Nanobody design against a DUF2218 domain-containing protein

The surface covered by the nanobody combines an acidic helix with neighboring strands that carry hydrophobic side chains. It belongs to a DUF2218 domain-containing protein from Actinomycetes. All structures and outcomes here are computed predictions of the interface, not measurements.

Target sequence: MDTSVQVEARVTGAAAERAVEAFLEPLTHDPAADGAGGVRVHHWGGFTVESAPAADGDGWRLVLASAGEDGFDSVEGAADSLVDALRATPGEVRLSWRALPATRVTDADPDAL

Starting nanobody: QVQLAESGGGLVQAGGSLRLSCAASGRTFSTYSMGWFRQAPGKERDFVAGIYRTPPINYYADSVKGRFTITRDNYKNTLYLQMDSLKPEDTAVYYCKGLKTPGGRDNRYRVWGQGTLVTVSS

A model of the two together, with the target as the first chain:
Amino acid sequence: MDTSVQVEARVTGAAAERAVEAFLEPLTHDPAADGAGGVRVHHWGGFTVESAPAADGDGWRLVLASAGEDGFDSVEGAADSLVDALRATPGEVRLSWRALPATRVTDADPDAL
Amino acid sequence: QVQLAESGGGLVQAGGSLRLSCAASGRTFSTYSMGWFRQAPGKERDFVAGIYRTPPINYYADSVKGRFTITRDNYKNTLYLQMDSLKPEDTAVYYCKGLKTPGGRDNRYRVWGQGTLVTVSS
Repeated sequence: MDTSVQVEARVTGAAAERAVEAFLEPLTHDPAADGAGGVRVHHWGGFTVESAPAADGDGWRLVLASAGEDGFDSVEGAADSLVDALRATPGEVRLSWRALPATRVTDADPDAL
Repeated sequence: QVQLAESGGGLVQAGGSLRLSCAASGRTFSTYSMGWFRQAPGKERDFVAGIYRTPPINYYADSVKGRFTITRDNYKNTLYLQMDSLKPEDTAVYYCKGLKTPGGRDNRYRVWGQGTLVTVSS
């Protein structure tokens, strides 16, 4: 399924796991969509979140995407919710963002990273 | 409260360039995420490019990436879209949109401009 907007968040720091779990807690987990490497998929209204521990072992990677909705609006709302969860979590948390192509290419595509 | 007005549309040949402007009136332009959308005749309105406040990134539709550049000037309260290497399929009415989320995902403020026509001839 094509997406309208995809953005990646990287959450690091000593409190990263707690902050990510706090963000995910109110979302609907879709275990049928989960993947290898600890990938979990959650849904909320017009967006999806793909989350996993980062491959390099430092922190968490999240992909916020709109699945055919007004992706510009939905992803902003999802990003705001993540920021709010991080701010509410005691401890060191760092957050960085990267735009991803709207059409997901193969996992071997280095331009997606 | 923000009001938006687009300008800079016109007729241009394929391969050419245009720069669209979106002038915002109001005190809090810098707190809005801003975007460009377009609607071709008989089609739904499509996303073109955006500057998010959160996350702080620029985002482009795949069809315009590498050809269009979105920028904003918070001093002038103006959003821009530089459109290069224009194609006939870029012909559309272009709309500016502002978005602000004041307290929850369901209560976003959305504001649209009235549109500016871009026609790209072959």

Numbering is sequential along each chain rather than following an antibody scheme. Mutations are always in the binder, and each candidate is compared with the parent sequence, the best design so far.

Initially, binder Ser33, Phe37, Phe47, Tyr52 and Leu99 surround Phe72 on the target helix. CDR2 and the adjacent Tyr59 reach the target strands, while Lys97 and Arg110 in CDR3 form salt bridges with target Asp73.

The first candidate, S33A/P56G/T101V/R108L, is predicted to destabilize the complex strongly. Ala33 in CDR1 and Val101 in CDR3 cannot make the side-chain hydrogen bonds that serine and threonine made to target Glu76. Gly56 leaves target Trp97, Leu108 loses the hydrogen bond to the target Asp73 backbone, and the pose shifts. No single loss can be blamed.

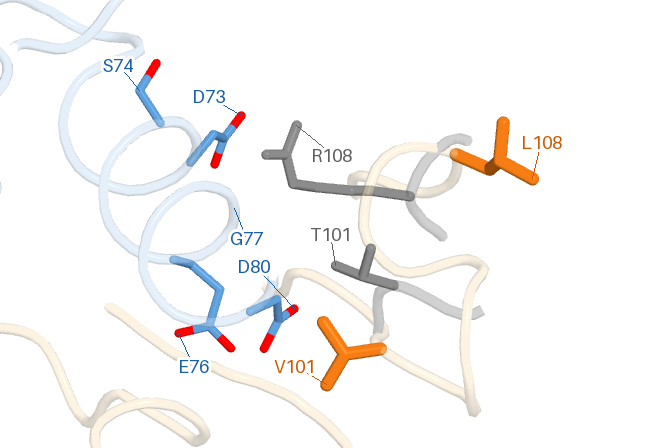
T101V and R108L near target Asp73, Glu76 and Asp80, with old side chains in gray, new ones in orange and target residues in blue. Here and below, any dashes link polar atoms that lie close in one sampled model; the text follows the consensus of the predictions, so the two can differ.

S33R/L99F is also predicted to be strongly destabilizing. The original residues both pack against target Phe72, so larger side chains may crowd it, but the candidate has no reliable pose in which to check this.

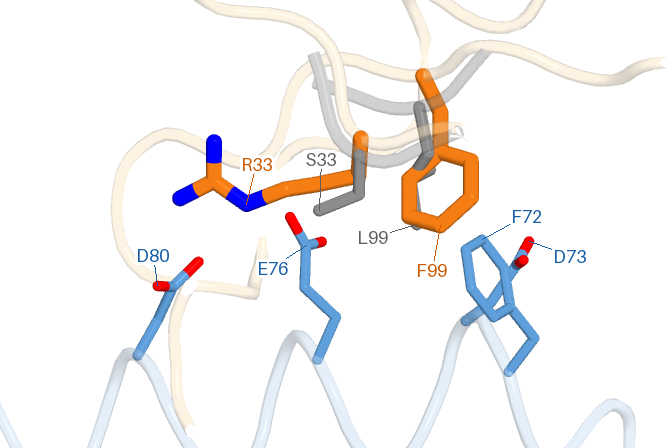
S33R and L99F laid onto the parent's pose, beside target Phe72, Asp73 and Glu76.

With T54V/P55F in CDR2, the prediction is a less stable complex. Valine resembles threonine in shape but lacks the hydroxyl, and the hydrogen bond to target Asp80 disappears. Phe55 keeps proline's contacts with target Ala79 and Trp97 but not Val7. A new salt bridge from binder Arg53 to target Asp80 apparently does not compensate.

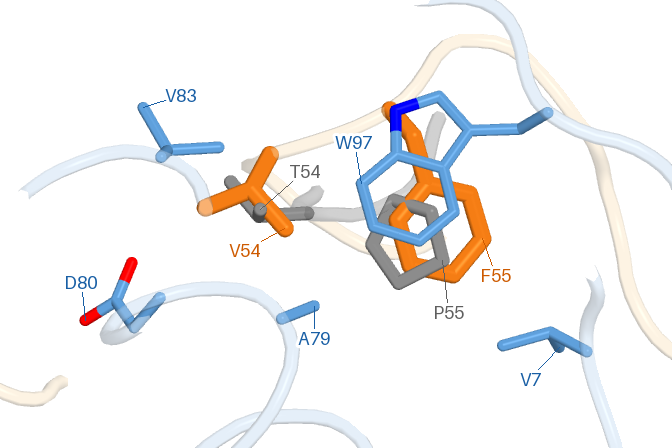
T54V and P55F with target Val7, Ala79, Asp80 and Trp97.

Y52F/I57S/L99K/R105P is predicted to cost the complex much of its stability. The mutations remove Tyr52's hydroxyl, make hydrophobic positions 57 and 99 polar, and replace an arginine that hydrogen-bonds to target Ser81. Without a dependable pose, their effects cannot be separated.

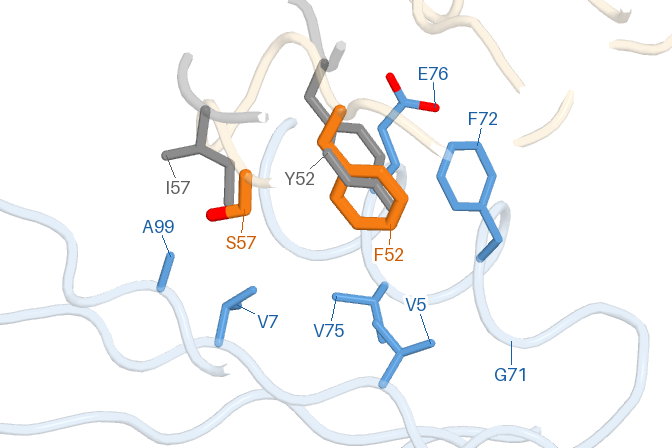
Y52F and I57S near target Val5, Val7, Phe72 and Ala99.

For M34L/G35E in CDR1, the modelled stability falls sharply and the placement becomes uncertain. Both original residues only graze target Phe72. Glutamate may be unwelcome because it brings negative charge toward that ring and an already acidic helix.

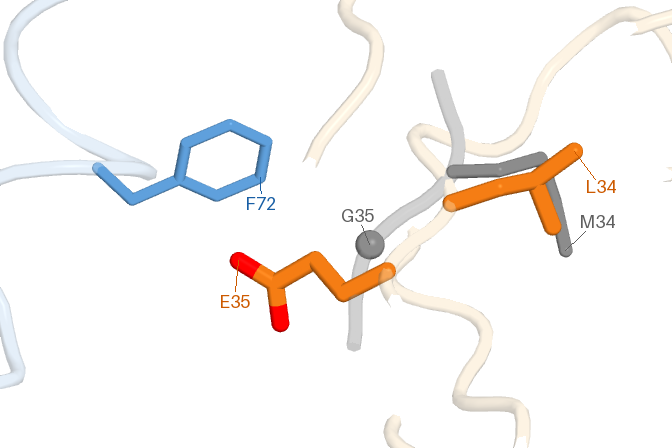
M34L and G35E beside target Phe72.

T54R/L99R/T101H/R105Q is predicted to destabilize the complex severely. It replaces the threonines that hydrogen-bond to target Asp80 and Glu76, the leucine against target Phe72 and the arginine beside target Trp44. No trustworthy pose emerges, suggesting that adding arginines opposite an acidic surface is not enough.

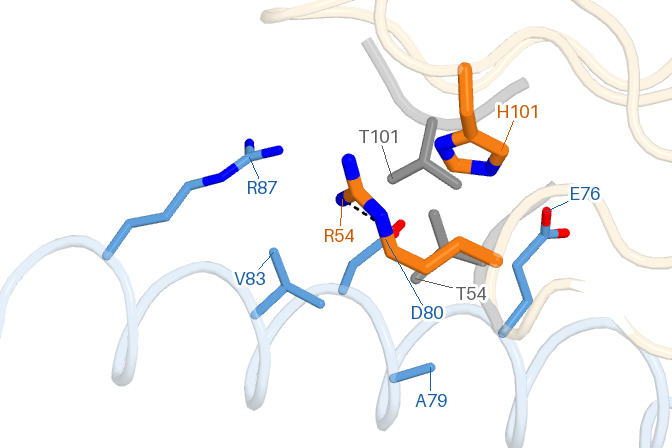
T54R and T101H near target Glu76, Ala79 and Asp80.

Y52R/Y59W brings a large predicted destabilization, again with no credible pose. In the parent, Tyr52 lies against target Val5, Phe72 and Val75, a hydrophobic patch probably ill-suited to arginine. Tyr59 hydrogen-bonds to the backbone of target Gln6, Leu100 and Ala102, an arrangement that bulkier tryptophan may not reproduce.

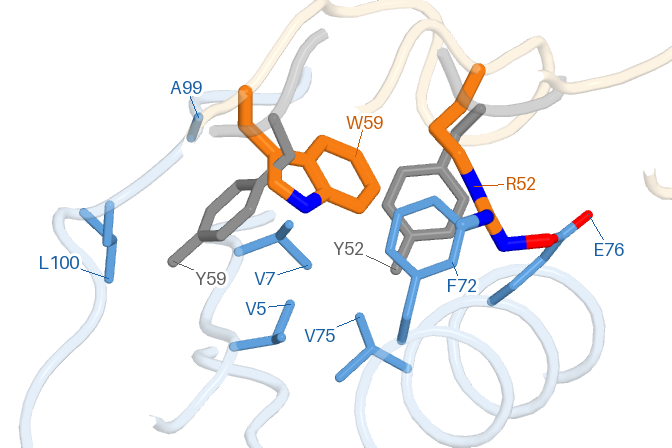
Y52R and Y59W with target Val5, Phe72, Val75 and Leu100.

G35L/P56M is predicted to make the complex less stable. Leu35 only brushes target Phe72 and Asp73, and Met56 has less contact with target Trp97 than proline did. Binder Phe37 and Tyr52 both lose their packing on target Phe72, although Tyr59 gains it. The added bulk seems to rearrange the site without filling it usefully.

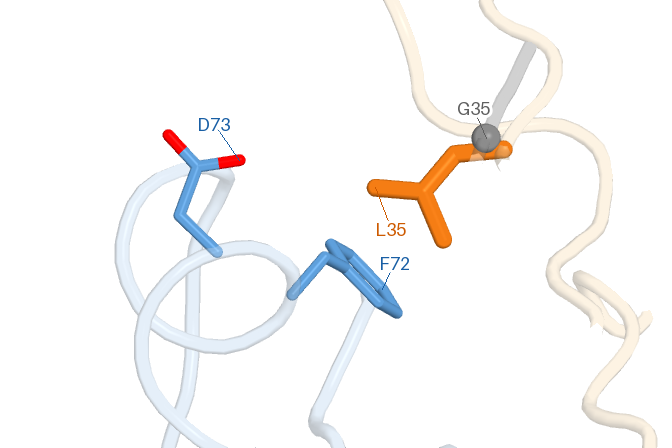
G35L beside target Phe72 and Asp73.

A much less stable complex is predicted for Y52F/I57F/Y59L/R110D. Both new phenylalanines find hydrophobic partners on the target strands, but Leu59 loses tyrosine's hydrogen bonds to the target backbone. Asp110 turns the salt bridge with target Asp73 into a meeting of like charges. These polar losses probably outweigh the new packing.

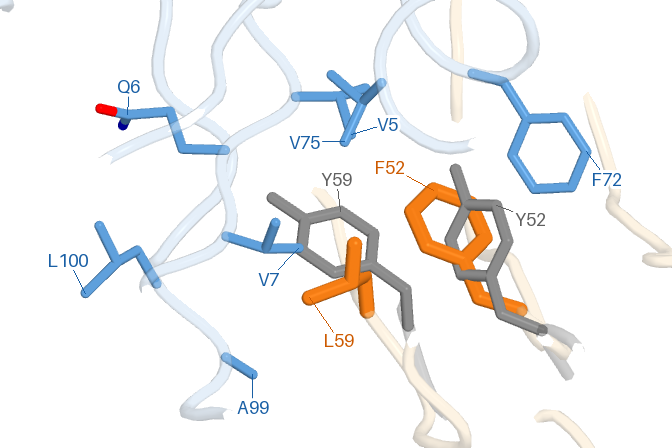
Y52F and Y59L with target Val5, Gln6, Phe72 and Leu100.

Y52F/R53K in CDR2 is predicted to stabilize the complex. Phe52 gives up the hydrogen bond to the target Phe72 backbone but still packs against target Val5, Phe72, Val75 and Glu76, suggesting that the ring matters more than the hydroxyl. Lys53 lightly touches target Glu76, where arginine had no steady partner, and binder Phe47 gains target Val5. The credit is shared, and both mutations enter the parent sequence.

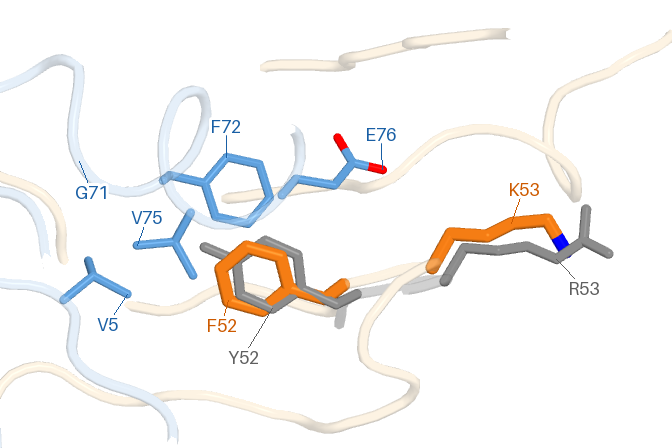
Y52F and R53K with target Val5, Phe72, Val75 and Glu76.

The prediction for I57L/R108F is strong destabilization. Leu57 adds target Trp97 and Arg98 to isoleucine's contacts, but Phe108 loses arginine's hold on target Asp73 and finds no lasting replacement. The pose shifts, and binder Ser33 and Phe37 come away from target Phe72.

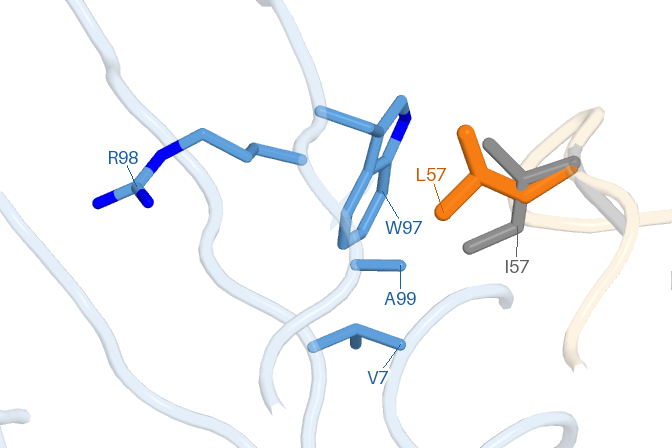
I57L with target Val7, Trp97, Arg98 and Ala99.

At the same positions, I57V/R108H is predicted to destabilize the complex. The shorter Val57 still touches target Ala99 but no longer reaches Val7. His108 keeps the hydrogen bond to the target Asp73 backbone without arginine's packing, so reduced contact at either position may be responsible.

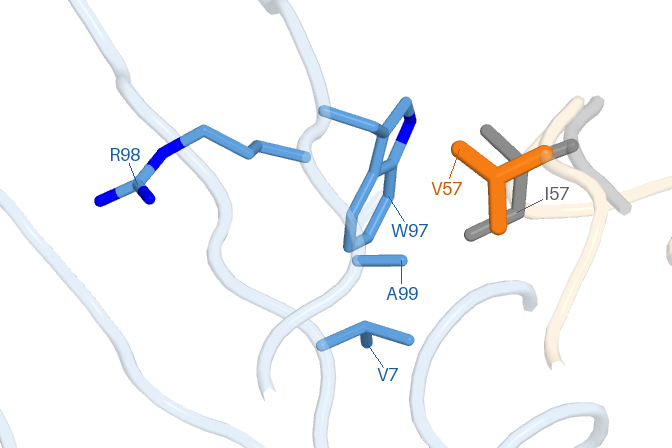
I57V with target Val7 and Ala99.

S33N/G35I/L99K/R108K leaves predicted stability about unchanged. Asn33 preserves the hydrogen bond to target Glu76, and Ile35 packs on target Phe72 as positions 33, 37 and 99 release it. Lys99 keeps only target Asp73, and Lys108 makes no steady contact. Gains and losses appear to cancel, and the parent stays.

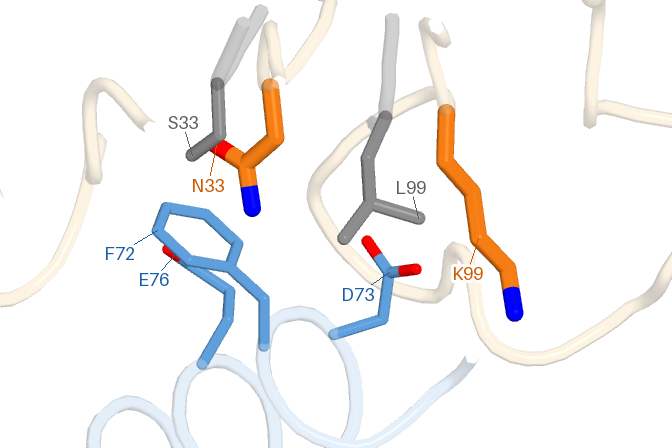
S33N and L99K with target Phe72, Asp73 and Glu76.

T101V/P102L in CDR3 is predicted to increase stability. The mutated residues' own contacts do not explain this: Val101 loses the hydrogen bond to target Glu76 and just grazes Asp80, while neither residue at 102 steadily touches the target. Binder Phe37, Arg45 and Trp112 now pack on target Glu69, so the benefit may be indirect. Both mutations are carried forward.

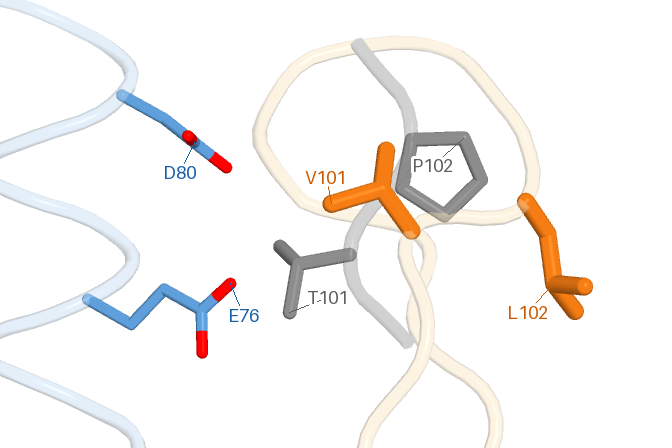
T101V and P102L near target Glu76 and Asp80.

P56G/L102P, which restores the original proline at 102, is predicted to reduce stability. Gly56 drops a faint contact with target Trp97, and position 102 remains without a partner. Binder Pro55 loses target Val7 and Trp112 loses target Glu69, perhaps because moving prolines alters the loops' shapes.

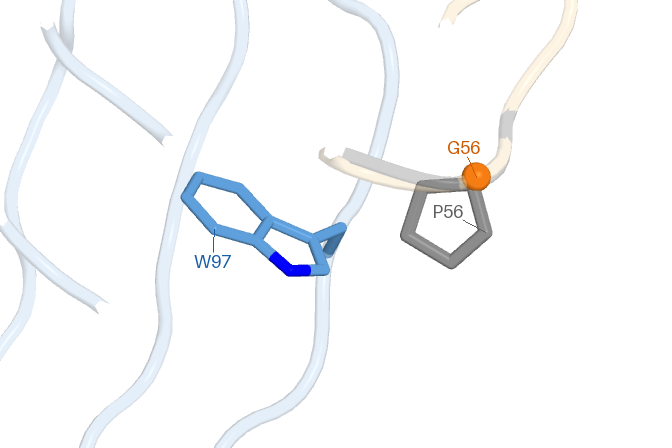
P56G beside target Trp97.

I51W/T54L/I57F/V101Y is predicted to be heavily destabilizing. Every mutation adds bulk, including at positions 51 and 101, which scarcely touched the target, and Leu54 cannot hydrogen-bond to target Asp80. Crowding is plausible, but the pose is too uncertain to show it.

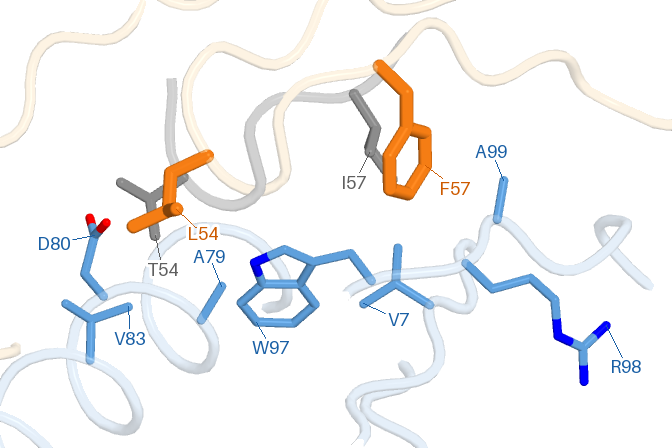
T54L and I57F with target Val7, Asp80, Trp97 and Ala99.

With T54N/P55S/L99F/R108S, predicted stability drops steeply. Asn54 trades the hydrogen bond to target Asp80 for bonds to Glu76 and Trp97. However, Ser55 loses target Val7, Ser108 has no steady partner, and Phe99 and binder Phe37 both lose target Phe72. The new polar contacts seem unable to replace that hydrophobic packing.

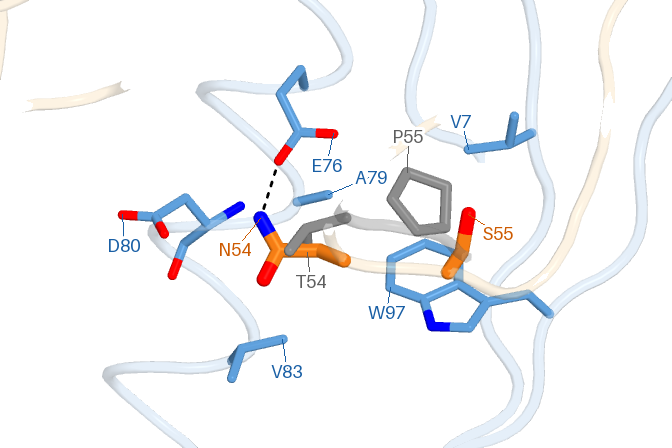
T54N and P55S with target Val7, Glu76, Asp80 and Trp97.

S33D/G50D/F52R/R108H is predicted to destabilize the complex greatly, and no convincing pose results. Positions 33, 50 and 52 all border target Phe72, so charging them probably spoils its hydrophobic surroundings. Asp33 may also repel target Glu76, to which serine was hydrogen-bonded.

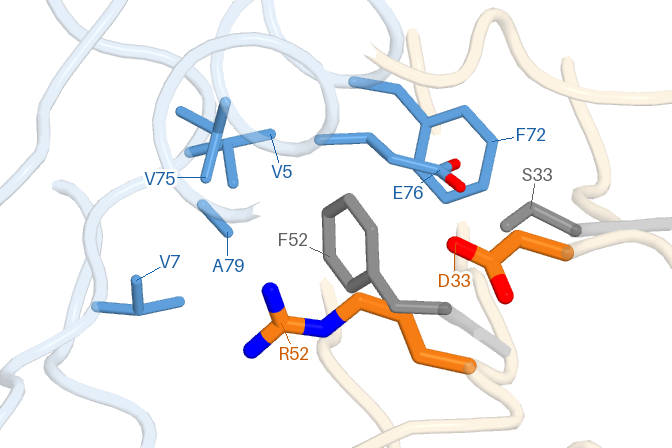
S33D and F52R laid onto the parent's pose, near target Val5, Phe72 and Glu76.

P56G/I57L/R105P/R108F is predicted to stabilize the complex. In the parent, Arg105 and Arg108 only skim the target. Pro105 now packs against target Trp44, Phe47, Gly77 and Ser81, and Phe108 against target Asp73 and Gly77, where glycine's lack of a side chain probably leaves room for rings. Leu57 extends across target Val7, Trp97, Arg98 and Ala99, while Gly56 has no steady contact. Each mutation appeared earlier in a destabilizing candidate, so their value seems to depend on context. All four are kept.

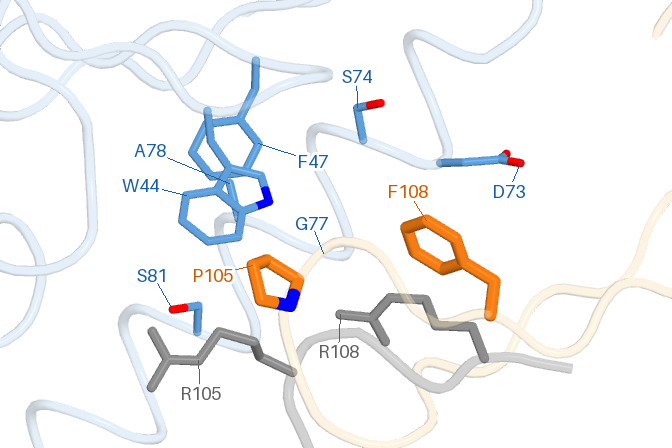
R105P and R108F with target Trp44, Phe47, Asp73, Gly77 and Ser81, the old binder laid onto the new pose.

That candidate is the best overall, combining Y52F/R53K/P56G/I57L/T101V/P102L/R105P/R108F. Its interface is modelled with confidence, and the complex is predicted to be far more stable than at the start.

Final nanobody: QVQLAESGGGLVQAGGSLRLSCAASGRTFSTYSMGWFRQAPGKERDFVAGIFKTPGLNYYADSVKGRFTITRDNYKNTLYLQMDSLKPEDTAVYYCKGLKVLGGPDNFYRVWGQGTLVTVSS

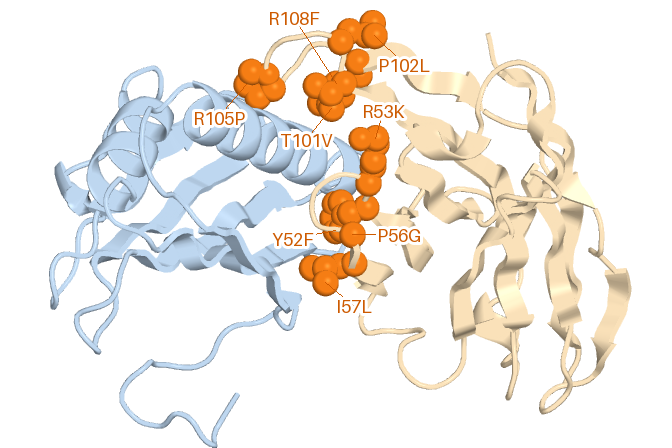
The final complex, with the target in pale blue, the binder in pale orange and side chains that differ from the start as orange spheres.

Against this target, the predictions favor a largely hydrophobic enclosure for target Phe72, built from binder Phe47, Phe52 and Leu99. The target strands suit proline at binder position 55, leucine or isoleucine at 57, and tyrosine at 59 for its backbone hydrogen bonds. Pro105 and Phe108 extend the interface around target Gly77, though their benefit appears only together and alongside Gly56 and Leu57.

On the acidic helix, the predictions favor well-placed polar partners: small hydrogen-bonding side chains at binder positions 33 and 54 for target Glu76 and Asp80, and positive charges at 97 and 110 for target Asp73. Since mutations always come in groups, the warnings are tentative. The predictions argue against acidic residues at 33, 35, 50 or 110, arginine at 33 or 52, replacing Thr54 or Tyr59, and enlarging many side chains at once.